Target, a Geodermatophilaceae protein of the polyketide cyclase/dehydrase and lipid transport family: MSSVTGTRELPERRDDVWRALAVLAPYCPVCDVSYVVTGSGRRTTFVAVPGRPEGEPPEGAPRGRIVEWVPGRVVVTSLELTPETWTTRIELADTPAGGTQVTLTITHETRAKGRLARLVHGRAARPMVAQTVESELDKVPAHVALVRGG

Starting design, a 72-residue minibinder: KITEEEFKKLKREVLRFFREGRREALEIIKDKSPEEQEKTIKNLNESLKSLKRLLRFAFAFSFGIDSDSAFN

Folding the sequences together gives this model.
């Protein structure tokens, strides 16, 4: 199990940032990802499909679920990327200037067969997890802009 | 948001860490039974396939590459 954390500060108020990030729309143009959502709240599960495909989600598409939901403050999702499970925690805090600090943590576990193979796989995957943290944080302003423009 | 060159760099780094880790793993098991050695190598080969699949997934989200073949 390994974790990567990143943070950004935005000028927008925490509730505005929350509204932008705590949504699983059928299609997100910021990420270019479609979500097929089942359930609600803490019982939410979803399938994430890159792009805007027609028809059923492809076999093997990443499946996720909401693990923790604290309105305005924290959302945690678990995403299955066999043989890895990525647990993403987004936490929002107020800044002194009236903006928002966004903290994103991805914790990844590797379930490959064999202890040595798991260690090798997990260590090799870490740069990819780190890049994902930075990329997702870089998208936050676009998420906020989308909600405000809509 | 990742450029093609940034992804190529990421892929090289991920594969380099895997190769280094594999070399270290093989050294650890060099005095183990042939059966244990064979099992470890098989597991490492399966992990490499899975890692390449994971790379294709990450790239699809960054560059919009079709992810169907990555998951099939």
């Amino acid at each position: 199990m390994s974790s990567v954390t990143g943070t950004r500060e935005l000028p927008e108020r925490r509730d505005d940032v929350w509204r932008a990030l705590a949504v699983l729309a059928p299609y997100c143009p910021v990420c270019d990802v479609s979500y097929v959502v089942t359930g609600s709240g803490r019982r939410t599960t979803f399938v994430a499909v890159p792009g805007r495909p027609e028809g059923e989600p492809p076999e093997g598409a990443p499946r996720g679920r909401i693990v923790e939901w604290v309105p305005g403050r924290v959302v945690v999702t678990s995403l299955e990327l066999t043989p890895e499970t990525w647990t993403t925690r987004i936490e929002l805090a107020d800044t002194p200037a009236g903006g928002t600090q966004v903290t994103l943590t991805i914790t990844h576990e590797t379930r490959a067969k064999g202890r040595l193979a798991r260690l090798v796989h997990g260590r090799a995957a870490r740069p990819m997890v780190a890049q994902t943290v930075e990329s997702e944080l870089d998208k936050v302003p676009a998420h906020v802009a989308l909600v405000r423009g809509g | 948001k990742i450029t093609e060159e940034e992804f190529k760099k990421l892929k090289r780094e991920v594969l380099r860490f895997f190769r280094e880790g594999r070399r270290e793993a093989l050294e650890i098991i060099k005095d183990k039974s042939p059966e244990e050695q064979e099992k470890t190598i098989k597991n490492l080969n399966e992990s490499l396939k899975s890692l390449k699949r994971l790379l294709r997934f990450a790239f699809a989200f960054s560059f919009g590459i079709d992810s169907d073949s990555a998951f099939n």

The site combined a helical stretch of the target, from Leu116 to Lys139, with nearby strands and loops bearing Pro50, Pro62, Leu81 and Trp86. The binder's first helix lay along the helical stretch, and its second ran from there across the strands. All structures and binding outcomes here were computed, and none was measured experimentally. Three-letter names denote target residues unless marked as the binder's, and every substitution was in the binder.

The first design changed asparagine 43 to glutamate, leucine 55 to isoleucine and alanine 58 to valine, all in the second helix. The asparagine had touched Lys113, and the other two Met128. The modelled interface improved, and this became the working design. The glutamate reached Gly114 as well, while both branched side chains stayed on Met128. A negative charge near the lysine or a snugger fit around the methionine may have helped.

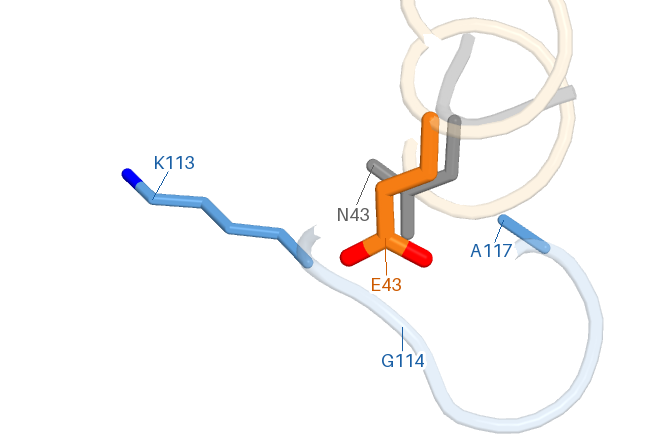
Asparagine 43 to glutamate beside Lys113, Gly114 and Ala117, with the old side chain gray, the new one orange and target residues blue. Only one of the repeated predictions is pictured each time, with dashes for its possible hydrogen bonds; the text follows the consensus of the predictions, so the two can differ.

Next came phenylalanine 18 to alanine, leucine 54 to alanine, valine 58 to isoleucine and phenylalanine 61 to tyrosine. Position 18 had covered Val120, His121 and Ala124; 54 had met Leu81, Glu84, Trp86 and Met128; 58 had touched Met128; and 61 had lain among Val33, Ala48, Pro50 and Pro62. Predicted affinity was far lower. Both alanines hardly reached the target, and that lost packing probably outweighed the isoleucine's wider reach and the tyrosine's hydrogen bond to Tyr35.

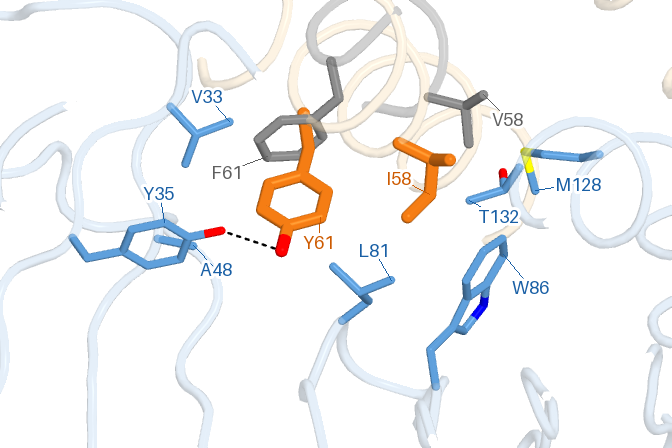
Phenylalanine 61 to tyrosine and valine 58 to isoleucine, with Val33, Tyr35, Trp86 and Met128.

Another design combined valine 14 to tryptophan, arginine 22 to lysine, leucine 54 to serine and isoleucine 65 to valine. Valine 14 had rested on Ala124 and Met128 and the leucine in its patch around Leu81, while positions 22 and 65 grazed Val120 and Pro50 respectively. The result was a large predicted loss. The binder shifted, and the serine traded its packing for a hydrogen bond to the Thr82 backbone. Tryptophan, now also against Ala125, may have been too bulky between the helices.

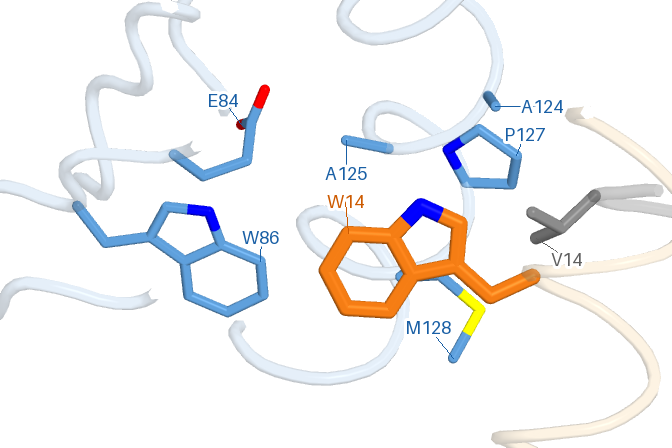
Valine 14 to tryptophan, with Ala124, Ala125, Pro127 and Met128.

Glutamate 13 to tyrosine, glycine 21 to leucine and serine 47 to asparagine followed. The glutamate had leaned on Pro127, the glycine had skimmed Val120, and the serine had brushed Ala117 and His121. The modelled interface deteriorated severely, leaving no reliable placement of the binder. Larger side chains at the small positions 21 and 47 could have caused crowding, but there were no contacts to confirm this.

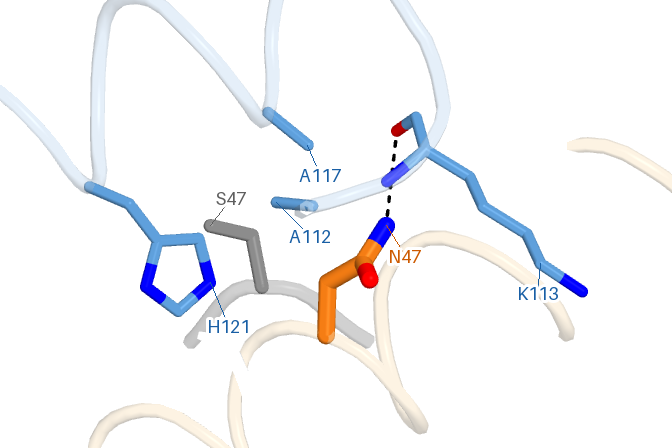
Serine 47 to asparagine, near Ala117 and His121.

The next substitutions were valine 14 to lysine, glycine 21 to alanine, isoleucine 28 to valine and phenylalanine 61 to methionine. These positions had faced, in turn, Ala124 and Met128, Val120, Leu116, and the patch around Pro50. Predicted affinity fell steeply. The lysine hydrogen-bonded to Gln131 but left Ala124, the alanine pressed on Val120, the valine lost Leu116, and the methionine left both prolines. A charge at nonpolar position 14 plausibly unsettled the first helix, whose Leu10 also lost packing.

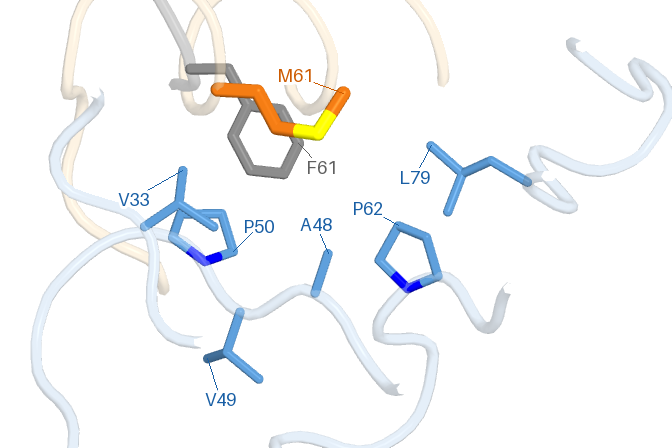
Phenylalanine 61 to methionine, with Val33, Ala48, Pro50 and Pro62.

Leucine 10 to isoleucine was then tried with phenylalanine 18 to valine and glutamate 43 to leucine. The leucine had spanned Pro127, Met128 and Gln131, the phenylalanine Val120, His121 and Ala124, and the glutamate Lys113 and Gly114. A large predicted loss followed, with no dependable bound structure. Shrinking position 18 was again a suspect, though it was not isolated.

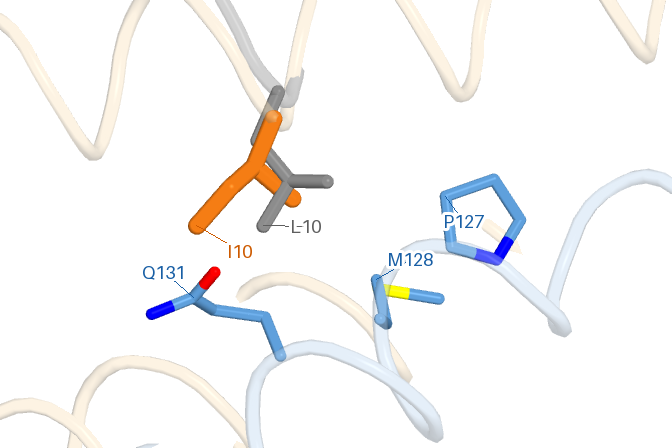
Leucine 10 to isoleucine, beside Pro127, Met128 and Gln131.

Serine 47 to alanine and serine 50 to glutamine altered one residue that brushed Ala117 and His121 and another that sat on Pro83. Predicted affinity was higher, and both substitutions entered the working design. The alanine settled against His121 and the glutamine kept Pro83. Alanine is small, nonpolar and favors helices, which probably suited this close approach to the target.

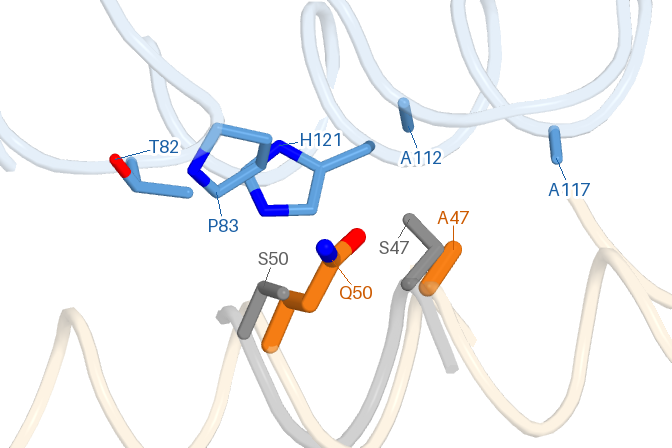
Serine 50 to glutamine and serine 47 to alanine, with Pro83, Ala117 and His121.

Lysine 1 to alanine and arginine 22 to proline came next. The lysine had formed a salt bridge with Asp32, and the arginine had only grazed Val120. The modelled interface deteriorated sharply, and the binder could not be placed with confidence. Proline lacks the backbone hydrogen needed within a helix, so damage to the first helix seemed likelier to matter than a salt bridge at the chain's end.

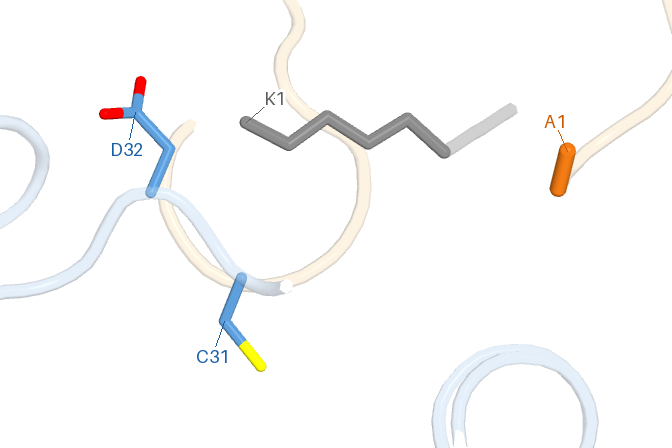
Lysine 1 to alanine, near Cys31 and Asp32.

The following design carried valine 14 to isoleucine, phenylalanine 17 to isoleucine, phenylalanine 57 to threonine and serine 62 to leucine. Positions 14 and 17 had shared Ala124 and Pro127, with 14 also on Met128; 57 had skimmed Gly60 and Leu81, and 62 had no steady partner. This brought a predicted gain and became the working design. Isoleucine 14 kept Ala124 and Met128, isoleucine 17 added Arg123, and the threonine met Pro62. The leucine's backbone hydrogen-bonded to Lys139, and the binder's Phe63 settled on Gln131, Thr132 and Ser135. A closer fit along the target's helical stretch may explain the gain, though no single substitution could be credited.

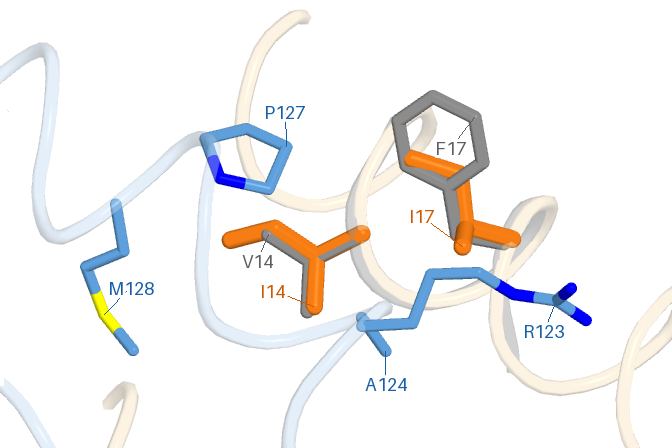
Valine 14 and phenylalanine 17 each to isoleucine, with Arg123, Ala124, Pro127 and Met128.

Glutamate 43 to methionine, threonine 57 to valine and valine 58 to isoleucine involved residues touching, respectively, Lys113 and Gly114, Pro62, and Trp86 and Met128. Predicted affinity was essentially unchanged, so the working design stayed. The methionine kept the glutamate's partners, suggesting that the charge was dispensable. The isoleucine added Leu81, while position 57 loosened.

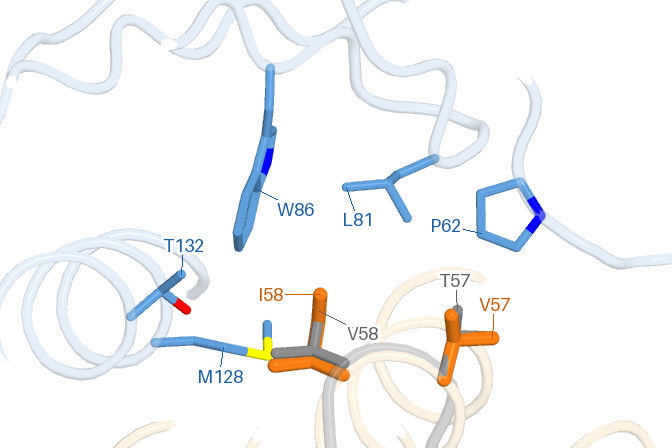
Valine 58 to isoleucine and threonine 57 to valine, with Pro62, Leu81, Trp86 and Met128.

Then came isoleucine 14 to leucine, leucine 54 to phenylalanine and phenylalanine 61 to isoleucine. Position 14 had touched Ala124 and Met128, 54 had touched Leu81, Glu84 and Met128, and 61 had covered Val49, Pro50 and Pro62. The modelled interface held level. Leucine 14 exchanged Ala124 for Pro127, phenylalanine 54 added Trp86 and Ala125, and isoleucine 61 added Ala48. Each position stayed hydrophobic and filled, which was apparently enough.

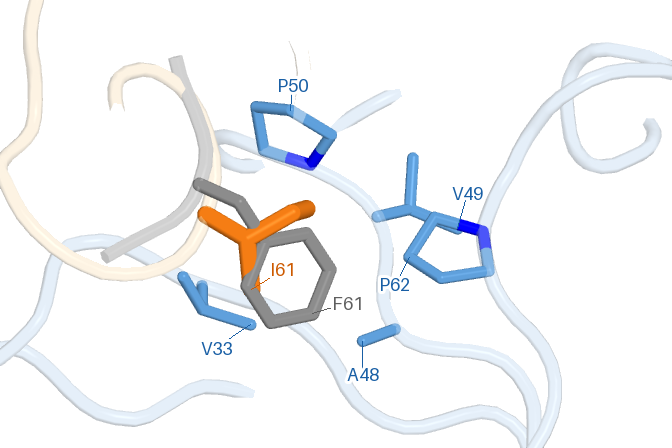
Phenylalanine 61 to isoleucine, with Ala48, Val49, Pro50 and Pro62.

Threonine 40 to valine, glutamate 43 to aspartate and phenylalanine 61 to glutamate changed a faint contact with Leu116, the contact with Lys113 and Gly114, and the cover over Val49, Pro50 and Pro62. There was no clear predicted gain or loss. The valine remained marginal and the aspartate kept only Lys113. Glutamate 61 retained the ring's partners, perhaps because the patch was open enough to leave its charge in water.

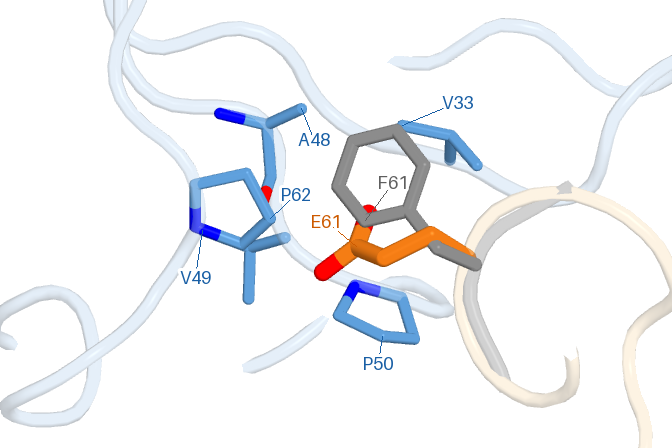
Phenylalanine 61 to glutamate, with Val49, Pro50 and Pro62.

A further design introduced lysine 1 to asparagine, isoleucine 28 to tryptophan and threonine 57 to tryptophan. The lysine by now had no steady partner, the isoleucine lay on Leu116, and the threonine on Pro62. Predicted affinity stayed about the same. The asparagine grazed Lys139, tryptophan 28 kept Leu116, and tryptophan 57 spread over Pro50, Gly60, Ala61 and Pro62. Both rings evidently had room, but the binder's Phe63 left Thr132 and Ser135, possibly offsetting any benefit.

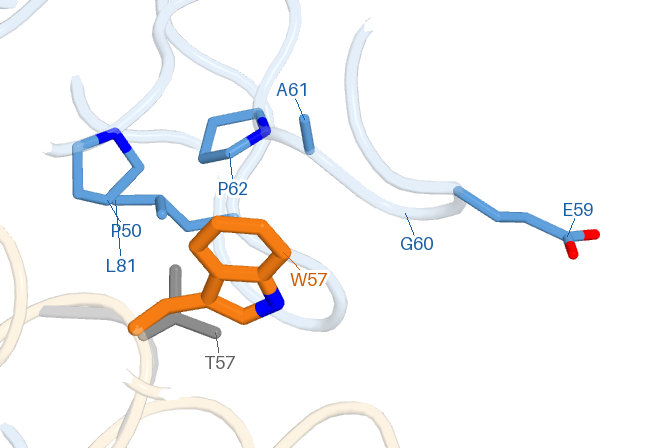
Threonine 57 to tryptophan, with Pro50, Gly60, Ala61 and Pro62.

Glutamate 20 to leucine, arginine 22 to lysine, valine 58 to glutamine and alanine 60 to glutamate were made together. The valine had rested on Trp86 and Met128, while 20, 22 and 60 had only brushed Arg123, Val120 and Pro50 in turn. The modelled interface neither improved nor deteriorated appreciably. The glutamine kept its packing and hydrogen-bonded to Thr132, and glutamate 60 met Pro50, but the binder's Phe63 lost its hold, perhaps an even trade. Lysine 22 was thus an unlikely cause of the earlier loss that included it.

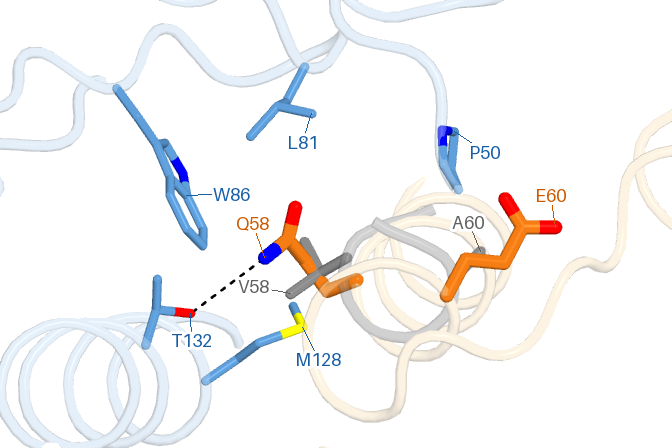
Valine 58 to glutamine and alanine 60 to glutamate, with Pro50, Trp86, Met128 and Thr132.

Lysine 1 to asparagine recurred alongside glutamine 50 to serine and leucine 62 to glutamate. The lysine had been free, the glutamine on Pro83, and the leucine's backbone bonded to Lys139. Predicted affinity barely moved. The glutamate formed a salt bridge with Lys139 but sat close to Glu136, so attraction and repulsion may have cancelled. Serine still touched Pro83, which hinted that alanine 47 had driven the earlier gain.

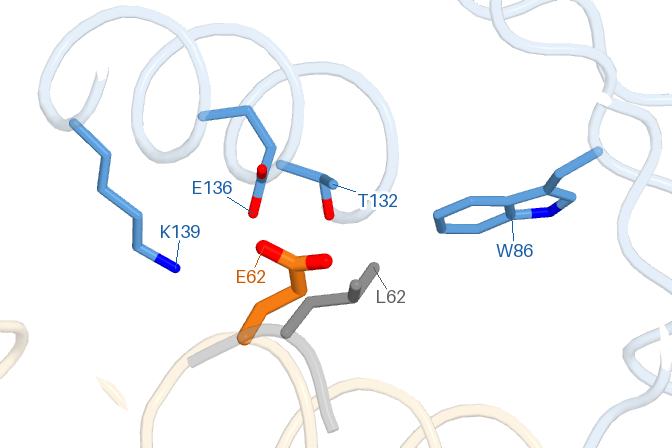
Leucine 62 to glutamate, with Thr132, Glu136 and Lys139.

Arginine 22 to glutamine, leucine 44 to aspartate, glutamine 50 to tyrosine and leucine 51 to methionine followed. The arginine had skimmed Val120, leucine 44 had lain on Ala117 and Val120, the glutamine on Pro83, and leucine 51 on His121 and Ala125. The predicted loss was large. Positions 22, 50 and 51 kept their partners, but the aspartate hardly touched the target, and the binder's Ala47 left His121. A short, charged side chain facing this nonpolar surface was the likeliest cause.

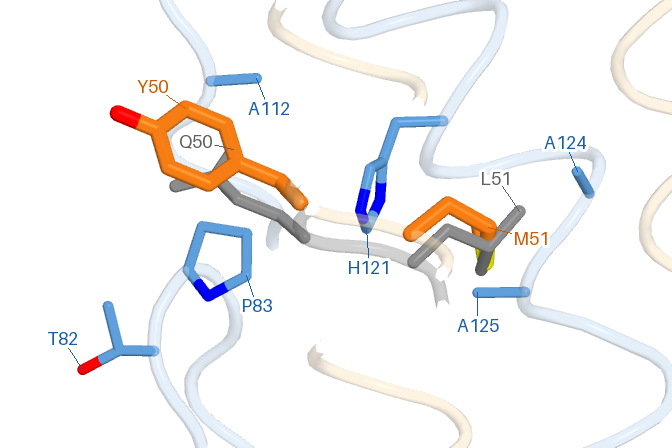
Leucine 51 to methionine and glutamine 50 to tyrosine, with Pro83, His121, Ala124 and Ala125.

Isoleucine 17 to glutamine and phenylalanine 61 to methionine replaced residues lying on Arg123, Ala124 and Pro127, and on Val49, Pro50 and Pro62, respectively. The modelled interface was comparable to the working design's. The glutamine kept only Ala124, while the methionine held its patch and added Val33 and Ala48. Its earlier appearance in a large loss therefore probably reflected the accompanying substitutions.

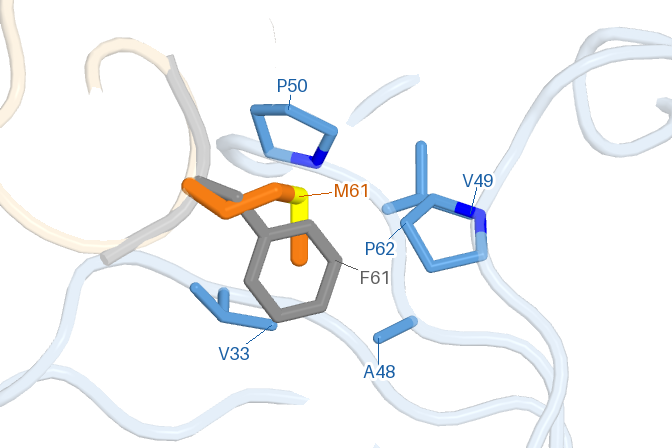
Phenylalanine 61 to methionine, with Val33, Ala48, Val49, Pro50 and Pro62.

The best design overall was that last working design, with a confidently modelled interface and far higher predicted affinity than the start. It carried the substitutions to Ile14, Ile17, Glu43, Ala47, Gln50, Ile55, Thr57, Val58 and Leu62 in the binder.

Its sequence: KITEEEFKKLKREILRIFREGRREALEIIKDKSPEEQEKTIKELNEALKQLKRLIRTVFAFLFGIDSDSAFN

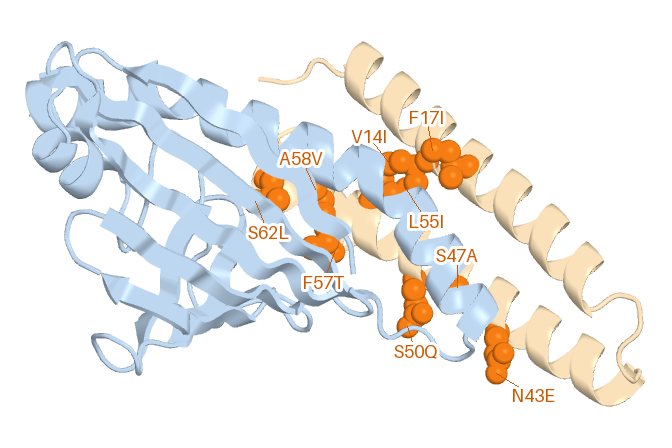
The final complex, with the target pale blue, the binder pale orange and side chains that differ from the start as orange spheres.

The predictions favored two intact binder helices presenting nonpolar side chains to the target surface from Leu116 to Met128 and to neighboring Leu81. Because substitutions came in groups, each position's role remains an inference. The favored pattern was a medium aliphatic residue at binder position 14, phenylalanine at 18, leucine at 44 and leucine or phenylalanine at 54, with glycine kept at 21 and alanine at 47. Positions 17, 43, 57, 58, 61 and 62 accepted varied chemistry, and added contacts there did not reliably raise predicted affinity. The predictions argued against shrinking 18 or 54, placing charge at 14 or 44, putting tryptophan at 14, enlarging 21, exceeding a small side chain at 47, and inserting proline into the first helix.